# Design review of a nanobody against an Azospirillum toxin

The starting design was a nanobody that sat with all three binding loops (CDRs) against a toxin from Azospirillum, covering a stretch of strand and the end of a helix. All structures and outcomes here were computed, not measured, with each effect drawn from comparing predicted interfaces.

Target, possibly one domain of the toxin: MHCWDDAKNEANRAKHGIDFAAAVLVFEALTVEFEVADSLARYGEVRLNAFGTIADRLFLCVYTPRCGWRHIISLRRASKKEVQLYG

Starting binder: DVQLVESGGGLVQPGGSLRLSCAASGRTLIGAPMGWFRQAPGKAREFVVAINFRGITKDAVSLEGRFTISRDNAKNTVYLQINSLRPEDTAVYYCASQKMHPLDIIESEDDADYWGQGTLVTVSS

In silico complex, binder last:
Amino acid sequence: MHCWDDAKNEANRAKHGIDFAAAVLVFEALTVEFEVADSLARYGEVRLNAFGTIADRLFLCVYTPRCGWRHIISLRRASKKEVQLYG
Amino acid sequence: DVQLVESGGGLVQPGGSLRLSCAASGRTLIGAPMGWFRQAPGKAREFVVAINFRGITKDAVSLEGRFTISRDNAKNTVYLQINSLRPEDTAVYYCASQKMHPLDIIESEDDADYWGQGTLVTVSS
Repeated sequence: MHCWDDAKNEANRAKHGIDFAAAVLVFEALTVEFEVADSLARYGEVRLNAFGTIADRLFLCVYTPRCGWRHIISLRRASKKEVQLYG
Repeated sequence: DVQLVESGGGLVQPGGSLRLSCAASGRTLIGAPMGWFRQAPGKAREFVVAINFRGITKDAVSLEGRFTISRDNAKNTVYLQINSLRPEDTAVYYCASQKMHPLDIIESEDDADYWGQGTLVTVSS
């Protein structure tokens, strides 16, 4: 299950051209997950990086886990460096 | 948080083989580095073998390649295959994992974020 703040989804669409509804596709073809460094100290919550492939392109979804759900924070195409490291 | 549970330990004959499993549950992370350590009675815990996100493995040279790690991401499980068992392999075997650096190899205790409670392997003399 995936959820998000509507305001954050709107900001993500404006910034990256991607709707959070696409996050399910990242998790269907997930390659690697790992914690965002210092996220508890910086944001008051644990945040996770999730890289997954949609139509042969690597994407990064940042989320926080909540009681069996994923709360989506951002969703974007992976950078060139990220593709090299995690693609 | 992540919970690691080792299984498969027991009493085995010298020269035999054994496969240990480490199941991860809770807030598990796909592709997280995992490793195996062991502690013989009266000894410090020592590195055995590890695997990272890319499937790159490293083993302790002193173990002469008798210990092989593999993983099944669909089951969130890593395995330790131990071949040609010797009495000196008697130890508690621990699974370890790391949460932040998927390309790292867990070679020391300081590299690990989570530990299982261990499973005892006894090789009869």

Numbering is sequential along each chain and follows no antibody scheme. In the binder's CDR1, Arg27 rested on target Pro65, Leu29 lay against target Glu33 and Leu48, and Ile30 touched target Leu30 while hydrogen bonding through its backbone to Glu33. In CDR2, Phe53 covered target Val32 and Tyr86, and Arg54 bonded to the backbone at the helix end. In CDR3, Lys99 made a backbone hydrogen bond and a salt bridge with target Glu35, and Met100 touched target Glu35 and Ala37. Binder Pro102 and Leu103 added nonpolar contacts.

Trial 1. Binder phenylalanine 53, which lay on target Val32 and Tyr86, was changed to lysine. Predicted binding fell far behind that of the starting design. The variant could not be placed reliably, probably because a flexible, charged chain was a poor substitute for a flat ring on this nonpolar patch.

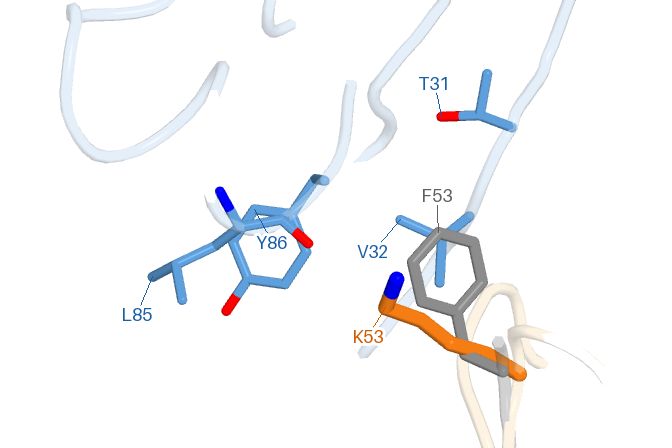
Phenylalanine 53 (gray) to lysine (orange), overlaid on the earlier pose beside target Val32 and Tyr86 (blue). These views use one predicted model apiece and draw its polar contacts as dashes; only those that persist from model to model count as bonds in the text.

Trial 2. Binder leucine 29 went to arginine and glycine 31 to asparagine. The leucine had touched target Glu33 and Leu48, while the glycine grazed target Val32. The pair appeared highly detrimental to predicted binding. No dependable pose emerged. Lost packing at 29 or crowding at 31 could have been responsible.

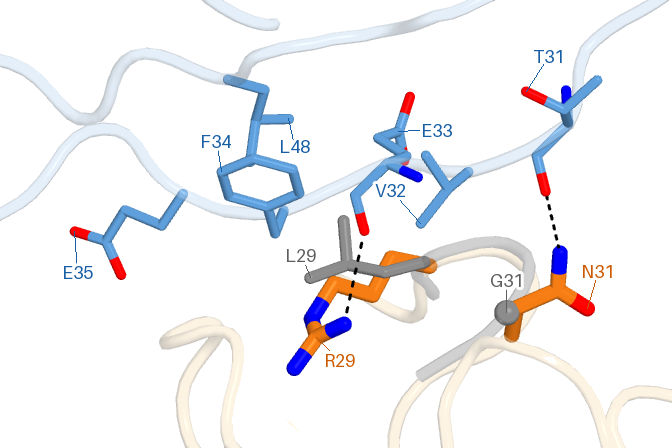
Leucine 29 to arginine and glycine 31 to asparagine, near target Val32, Glu33 and Leu48.

Trial 3. Binder proline 102, nestled among target Val32, Phe34 and Tyr86, became leucine. Judged against the current lead, the modelled hold was far looser. The binder's position became uncertain, suggesting that this site needed proline's compact ring or backbone constraint as well as nonpolar character.

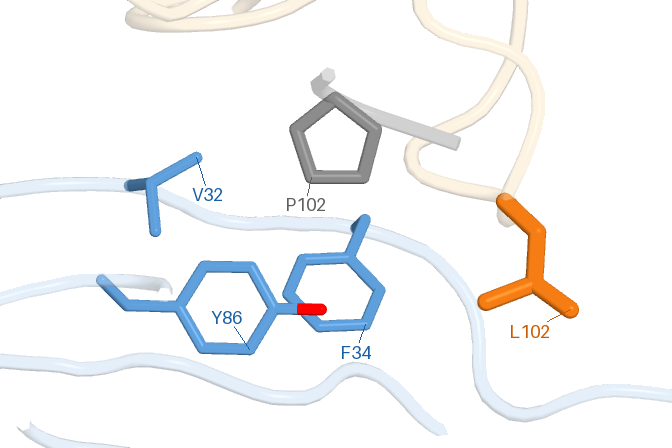
Proline 102 to leucine, overlaid on the earlier pose with target Val32, Phe34 and Tyr86.

Trial 4. Binder glutamine 98, a CDR3 residue without lasting target contact, became arginine. The variant outperformed the current lead in the prediction, and Arg98 was carried forward. The arginine made no consistent contact either, so the contacts did not explain the gain.

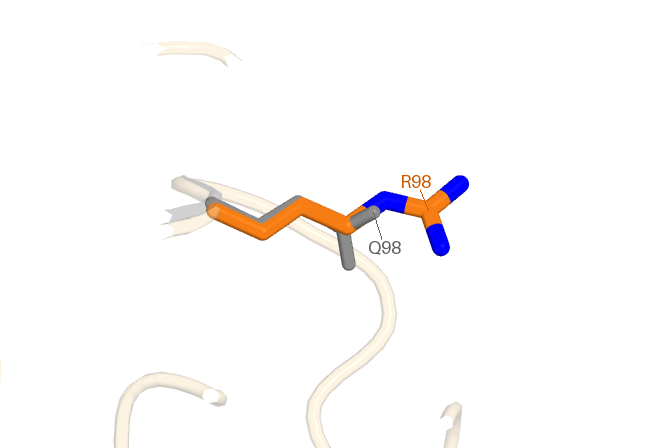
Glutamine 98 to arginine, with no target residue near enough to draw.

Trial 5. Binder leucine 29, lying against target Glu33 and Leu48, became phenylalanine. Computed binding trailed that of the current lead by a wide margin. The variant found no convincing placement. Both side chains are hydrophobic, so leucine's size and shape probably mattered.

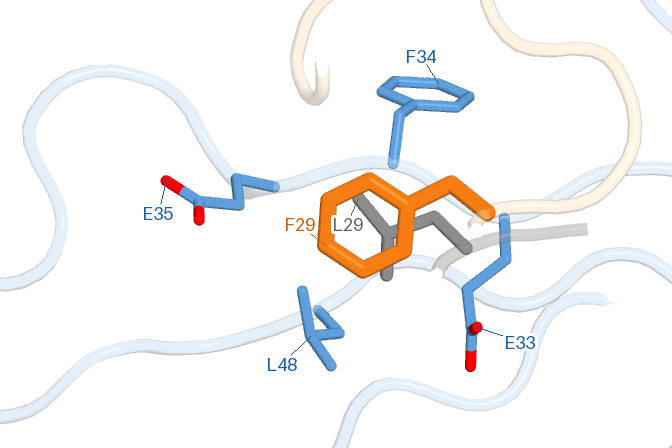
Leucine 29 to phenylalanine, beside target Glu33 and Leu48.

Trial 6. The same binder contact with target Glu33 and Leu48 was altered by changing leucine 29 to glutamine. This appeared very harmful to predicted binding. No trustworthy pose remained. Glutamine is near leucine in size, but its polar amide presumably could not reproduce the fit against target Leu48.

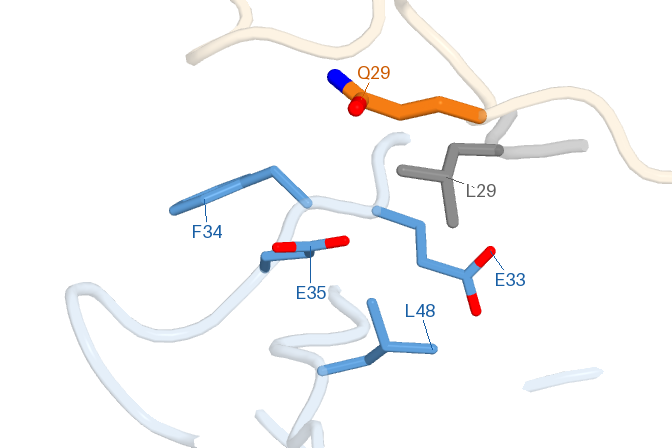
Leucine 29 to glutamine, beside target Glu33 and Leu48.

Trial 7. Binder isoleucine 30 went to valine and isoleucine 105 to leucine. The first had touched target Leu30 and bonded through its backbone to target Glu33; the second, in CDR3, had no persistent contact. The modelled hold was firmer than the current lead's, and both replacements were kept. Val30 preserved the same contacts and Leu105 gained none, leaving the improvement unexplained and attributable only to the pair.

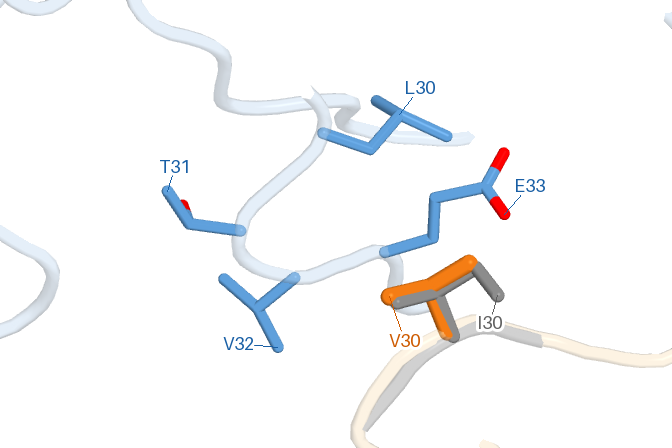
Isoleucine 30 to valine, beside target Leu30 and Glu33.

Trial 8. Binder phenylalanine 53, by now touching target Thr31 as well as Val32 and Tyr86, became leucine. In predicted standing, the variant fell far below the current lead. Its pose was unresolved. A smaller aliphatic group probably could not cover the patch as the ring had.

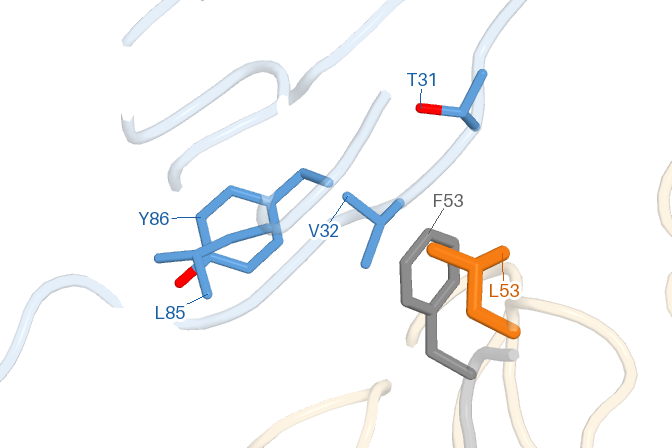
Phenylalanine 53 to leucine, near target Thr31, Val32 and Tyr86.

Trial 9. Binder valine 30 went to phenylalanine and arginine 54 to tyrosine. The valine had met target Leu30 and Glu33, and the arginine had hydrogen bonded to the backbone of target Gln84, Leu85 and Gly87. Predicted binding lagged far behind the current lead's. No reliable complex formed. Crowding beside the strand and lost bonds at the helix end were both plausible, but could not be separated.

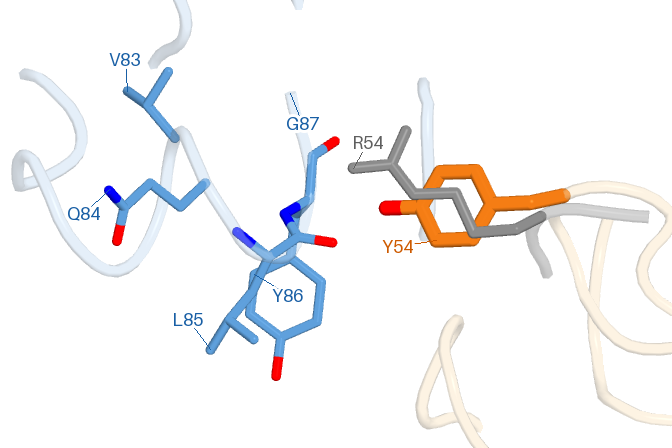
Arginine 54 to tyrosine, overlaid on the earlier pose with target Gln84, Leu85 and Gly87.

Trial 10. Binder arginine 54, bonded to the backbone of target Gln84, Leu85 and Gly87, became threonine. The replacement appeared detrimental to computed binding. The binder still docked, but Thr54 made no sustained contact, probably being too short to reach the helix end.

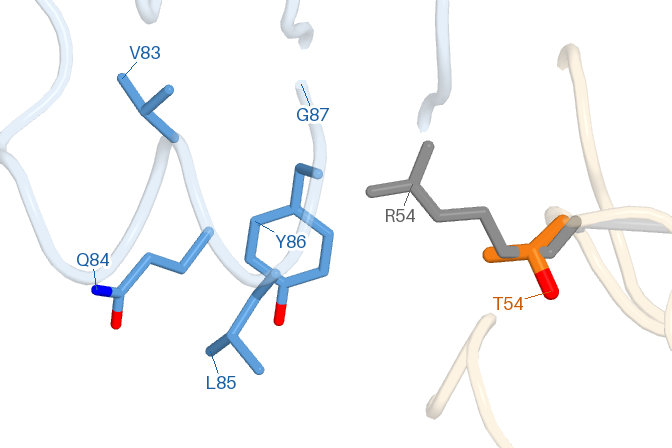
Arginine 54 to threonine, near target Gln84, Leu85 and Gly87.

Trial 11. Binder glycine 31, which only brushed target Val32, became tryptophan. Compared with the current lead, the predicted grip was much looser. The variant had no settled placement. Glycine may have allowed a close approach or a loop conformation that a side chain disturbed.

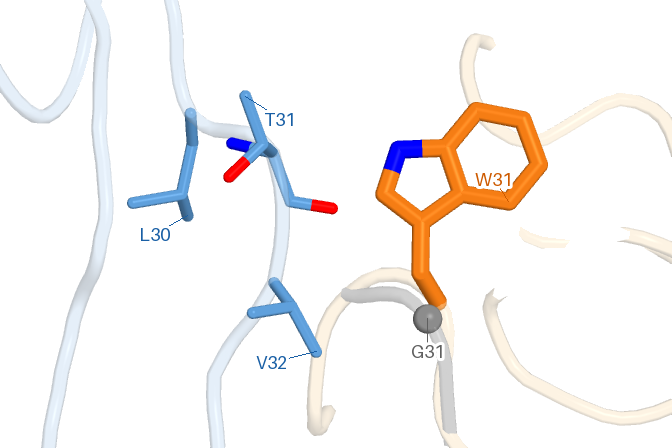
Glycine 31 to tryptophan, near target Leu30, Thr31 and Val32.

Trial 12. Binder leucine 103, then resting on target Leu85 and Tyr86, became arginine. The variant outranked the current lead in the prediction and took its place. Arg103 lay against the same two residues. Its hydrocarbon stem may have preserved the packing while its charged tip suited the surroundings, although no new contact accounted for the gain.

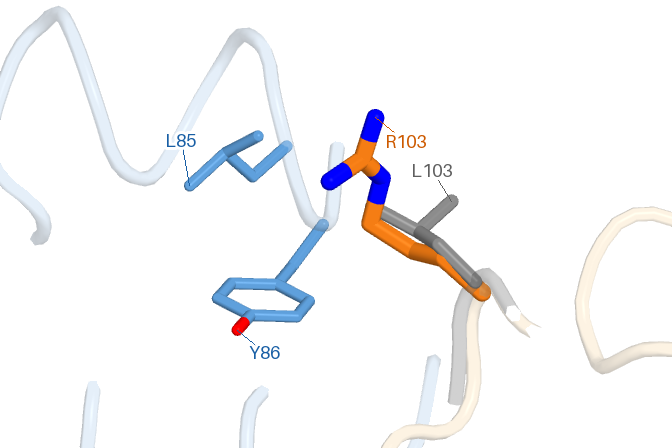
Leucine 103 to arginine, beside target Leu85 and Tyr86.

Trial 13. Binder arginine 54, the hydrogen bond donor to target Gln84, Leu85 and Gly87, became isoleucine. Modelled binding fell far short of the current lead's. No credible pose was found, probably because a hydrocarbon side chain could supply none of those bonds.

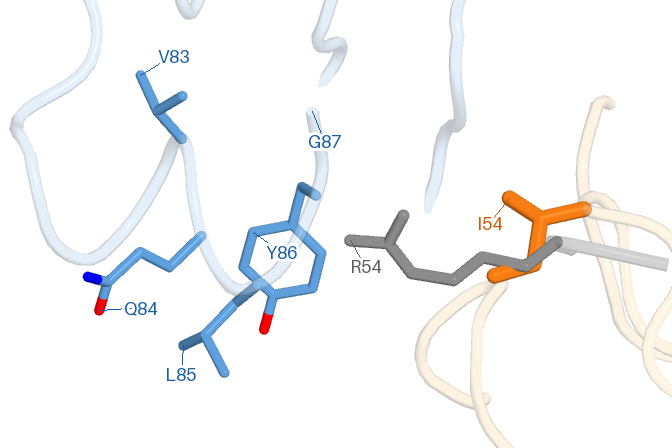
Arginine 54 to isoleucine, overlaid on the earlier pose with target Gln84, Leu85 and Gly87.

Trial 14. Binder proline 102, seated against target Val32, Phe34 and Tyr86, became serine. This appeared severely damaging to predicted binding. The binder could not be positioned with confidence. Though small, serine likely gave up both nonpolar contact and loop rigidity.

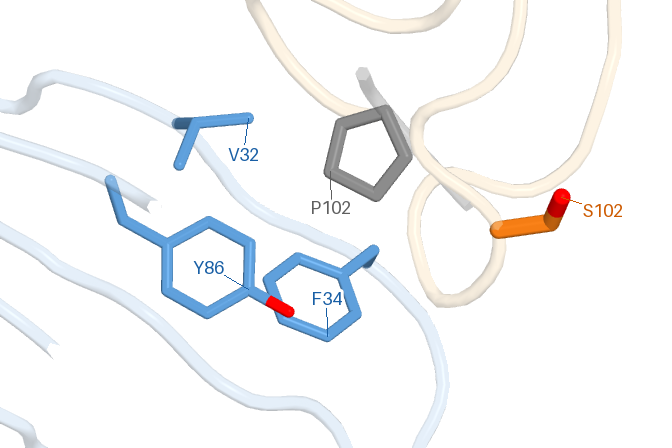
Proline 102 to serine, overlaid on the earlier pose with target Val32, Phe34 and Tyr86.

Trial 15. Binder arginine 103, lying along target Leu85 and Tyr86, became tyrosine. Set against the current lead, the computed hold was far looser. Tyr103 kept the contact with target Leu85 but lost Tyr86. A rigid ring perhaps fitted this surface less readily than either leucine or arginine.

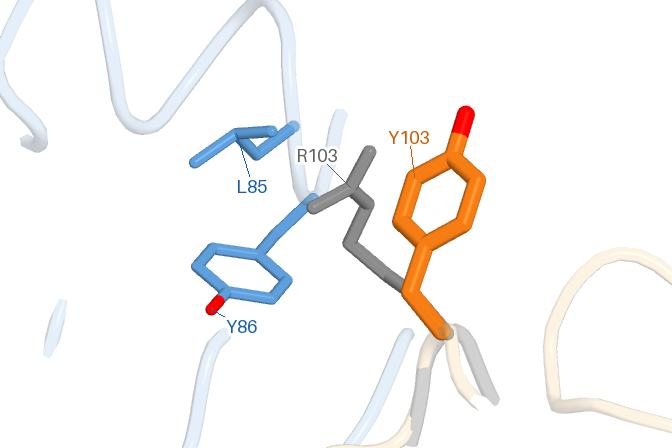
Arginine 103 to tyrosine, beside target Leu85 and Tyr86.

Trial 16. Binder proline 102, in contact with target Val32, Phe34 and Tyr86, became arginine. The variant greatly underperformed the current lead in the prediction. Its placement was uncertain, as might be expected when a long, charged chain replaces a compact ring among hydrophobic residues.

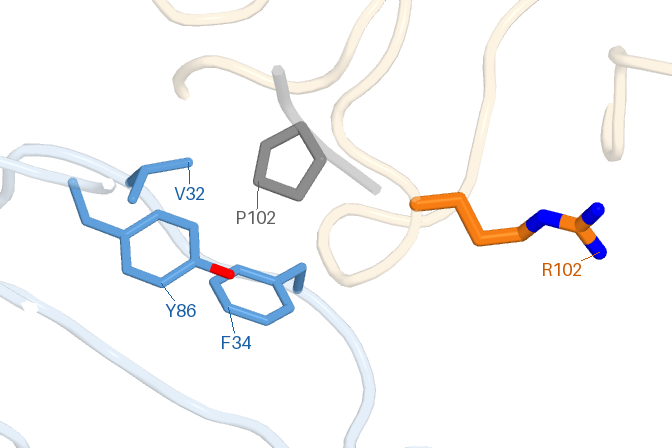
Proline 102 to arginine, overlaid on the earlier pose with target Val32, Phe34 and Tyr86.

Trial 17. Binder arginine 54, which bridged the backbone of target Gln84, Leu85 and Gly87, became histidine. Predicted binding was far weaker than the current lead's. His54 bonded only to the backbone of target Leu85. The shorter, usually neutral ring apparently could not match arginine's reach and multiple donors.

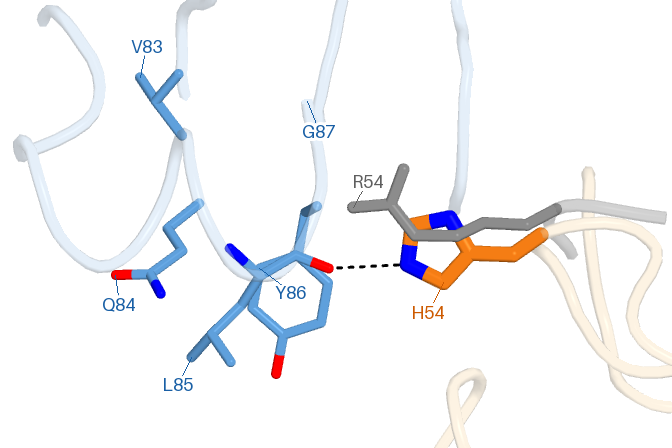
Arginine 54 to histidine, near target Gln84, Leu85 and Gly87.

Trial 18. Binder glycine 31 went to glutamine and phenylalanine 53 to tryptophan. The glycine had skimmed target Val32, and the phenylalanine had covered target Thr31, Val32 and Tyr86. Together the replacements appeared strongly detrimental to modelled binding. No clear pose emerged. Both added bulk near target Val32 and may have crowded it, but tryptophan's own effect remained unknown.

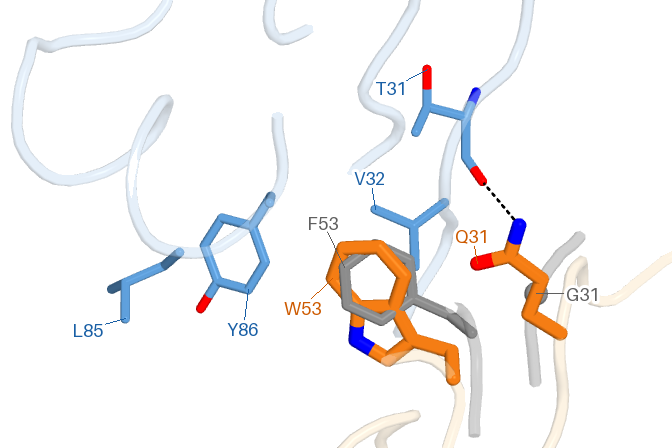
Phenylalanine 53 to tryptophan and glycine 31 to glutamine, near target Thr31, Val32 and Tyr86.

Trial 19. Binder arginine 54, with its bonds to target Gln84, Leu85 and Gly87, became glycine. Relative to the current lead, the expected hold was much looser. The variant lacked a dependable pose. Removing the side chain presumably released the helix end and may also have made CDR2 more flexible.

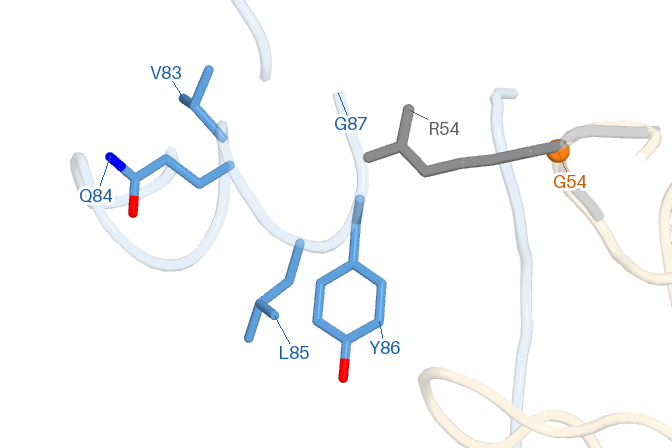
Arginine 54 to glycine, overlaid on the earlier pose with target Gln84, Leu85 and Gly87.

The best design overall came from trial 12. It combined isoleucine 30 to valine, glutamine 98 to arginine, leucine 103 to arginine and isoleucine 105 to leucine. Its interface was modelled with confidence, and its predicted binding was far better than the starting design's.

Final binder: DVQLVESGGGLVQPGGSLRLSCAASGRTLVGAPMGWFRQAPGKAREFVVAINFRGITKDAVSLEGRFTISRDNAKNTVYLQINSLRPEDTAVYYCASRKMHPRDLIESEDDADYWGQGTLVTVSS

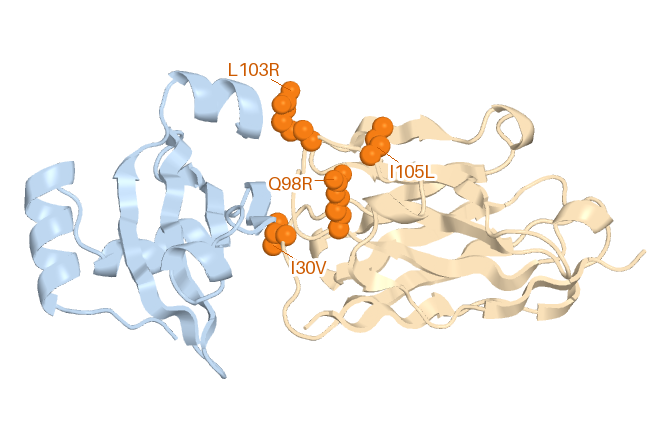
The final complex, with the target pale blue, the binder pale orange and side chains that differ from the start as orange spheres.

The predictions favored a binder that held the target's strand and helix end together. On the nonpolar patch around target Val32, Phe34 and Tyr86, they preferred the flat ring of binder Phe53 and the compact ring of Pro102. At the helix end they preferred binder Arg54, probably because its long, positively charged side chain could donate hydrogen bonds to the carbonyls exposed at a helix's C terminus. Every alternative there fared worse, threonine less severely than the rest.

Along the strand, the favored binder kept leucine at 29, a branched aliphatic residue at 30 and glycine at 31, with backbone bonds from positions 30 and 99 to target Glu33 and Glu35. Binder Arg27, Lys99 and Met100 retained their contacts but were never varied. Predicted gains came from arginine at 103, where contact with target Leu85 and Tyr86 survived, and, without a visible cause, from Arg98 and the pairing of Val30 with Leu105.

The predictions argued against lysine at binder position 53, polar or charged residues at 102, a bulky side chain at 31 and tyrosine at 103. They also argued against treating hydrophobic residues as interchangeable: phenylalanine at 29 and leucine at 53 or 102 each preserved nonpolar character, yet each brought a large loss in predicted binding.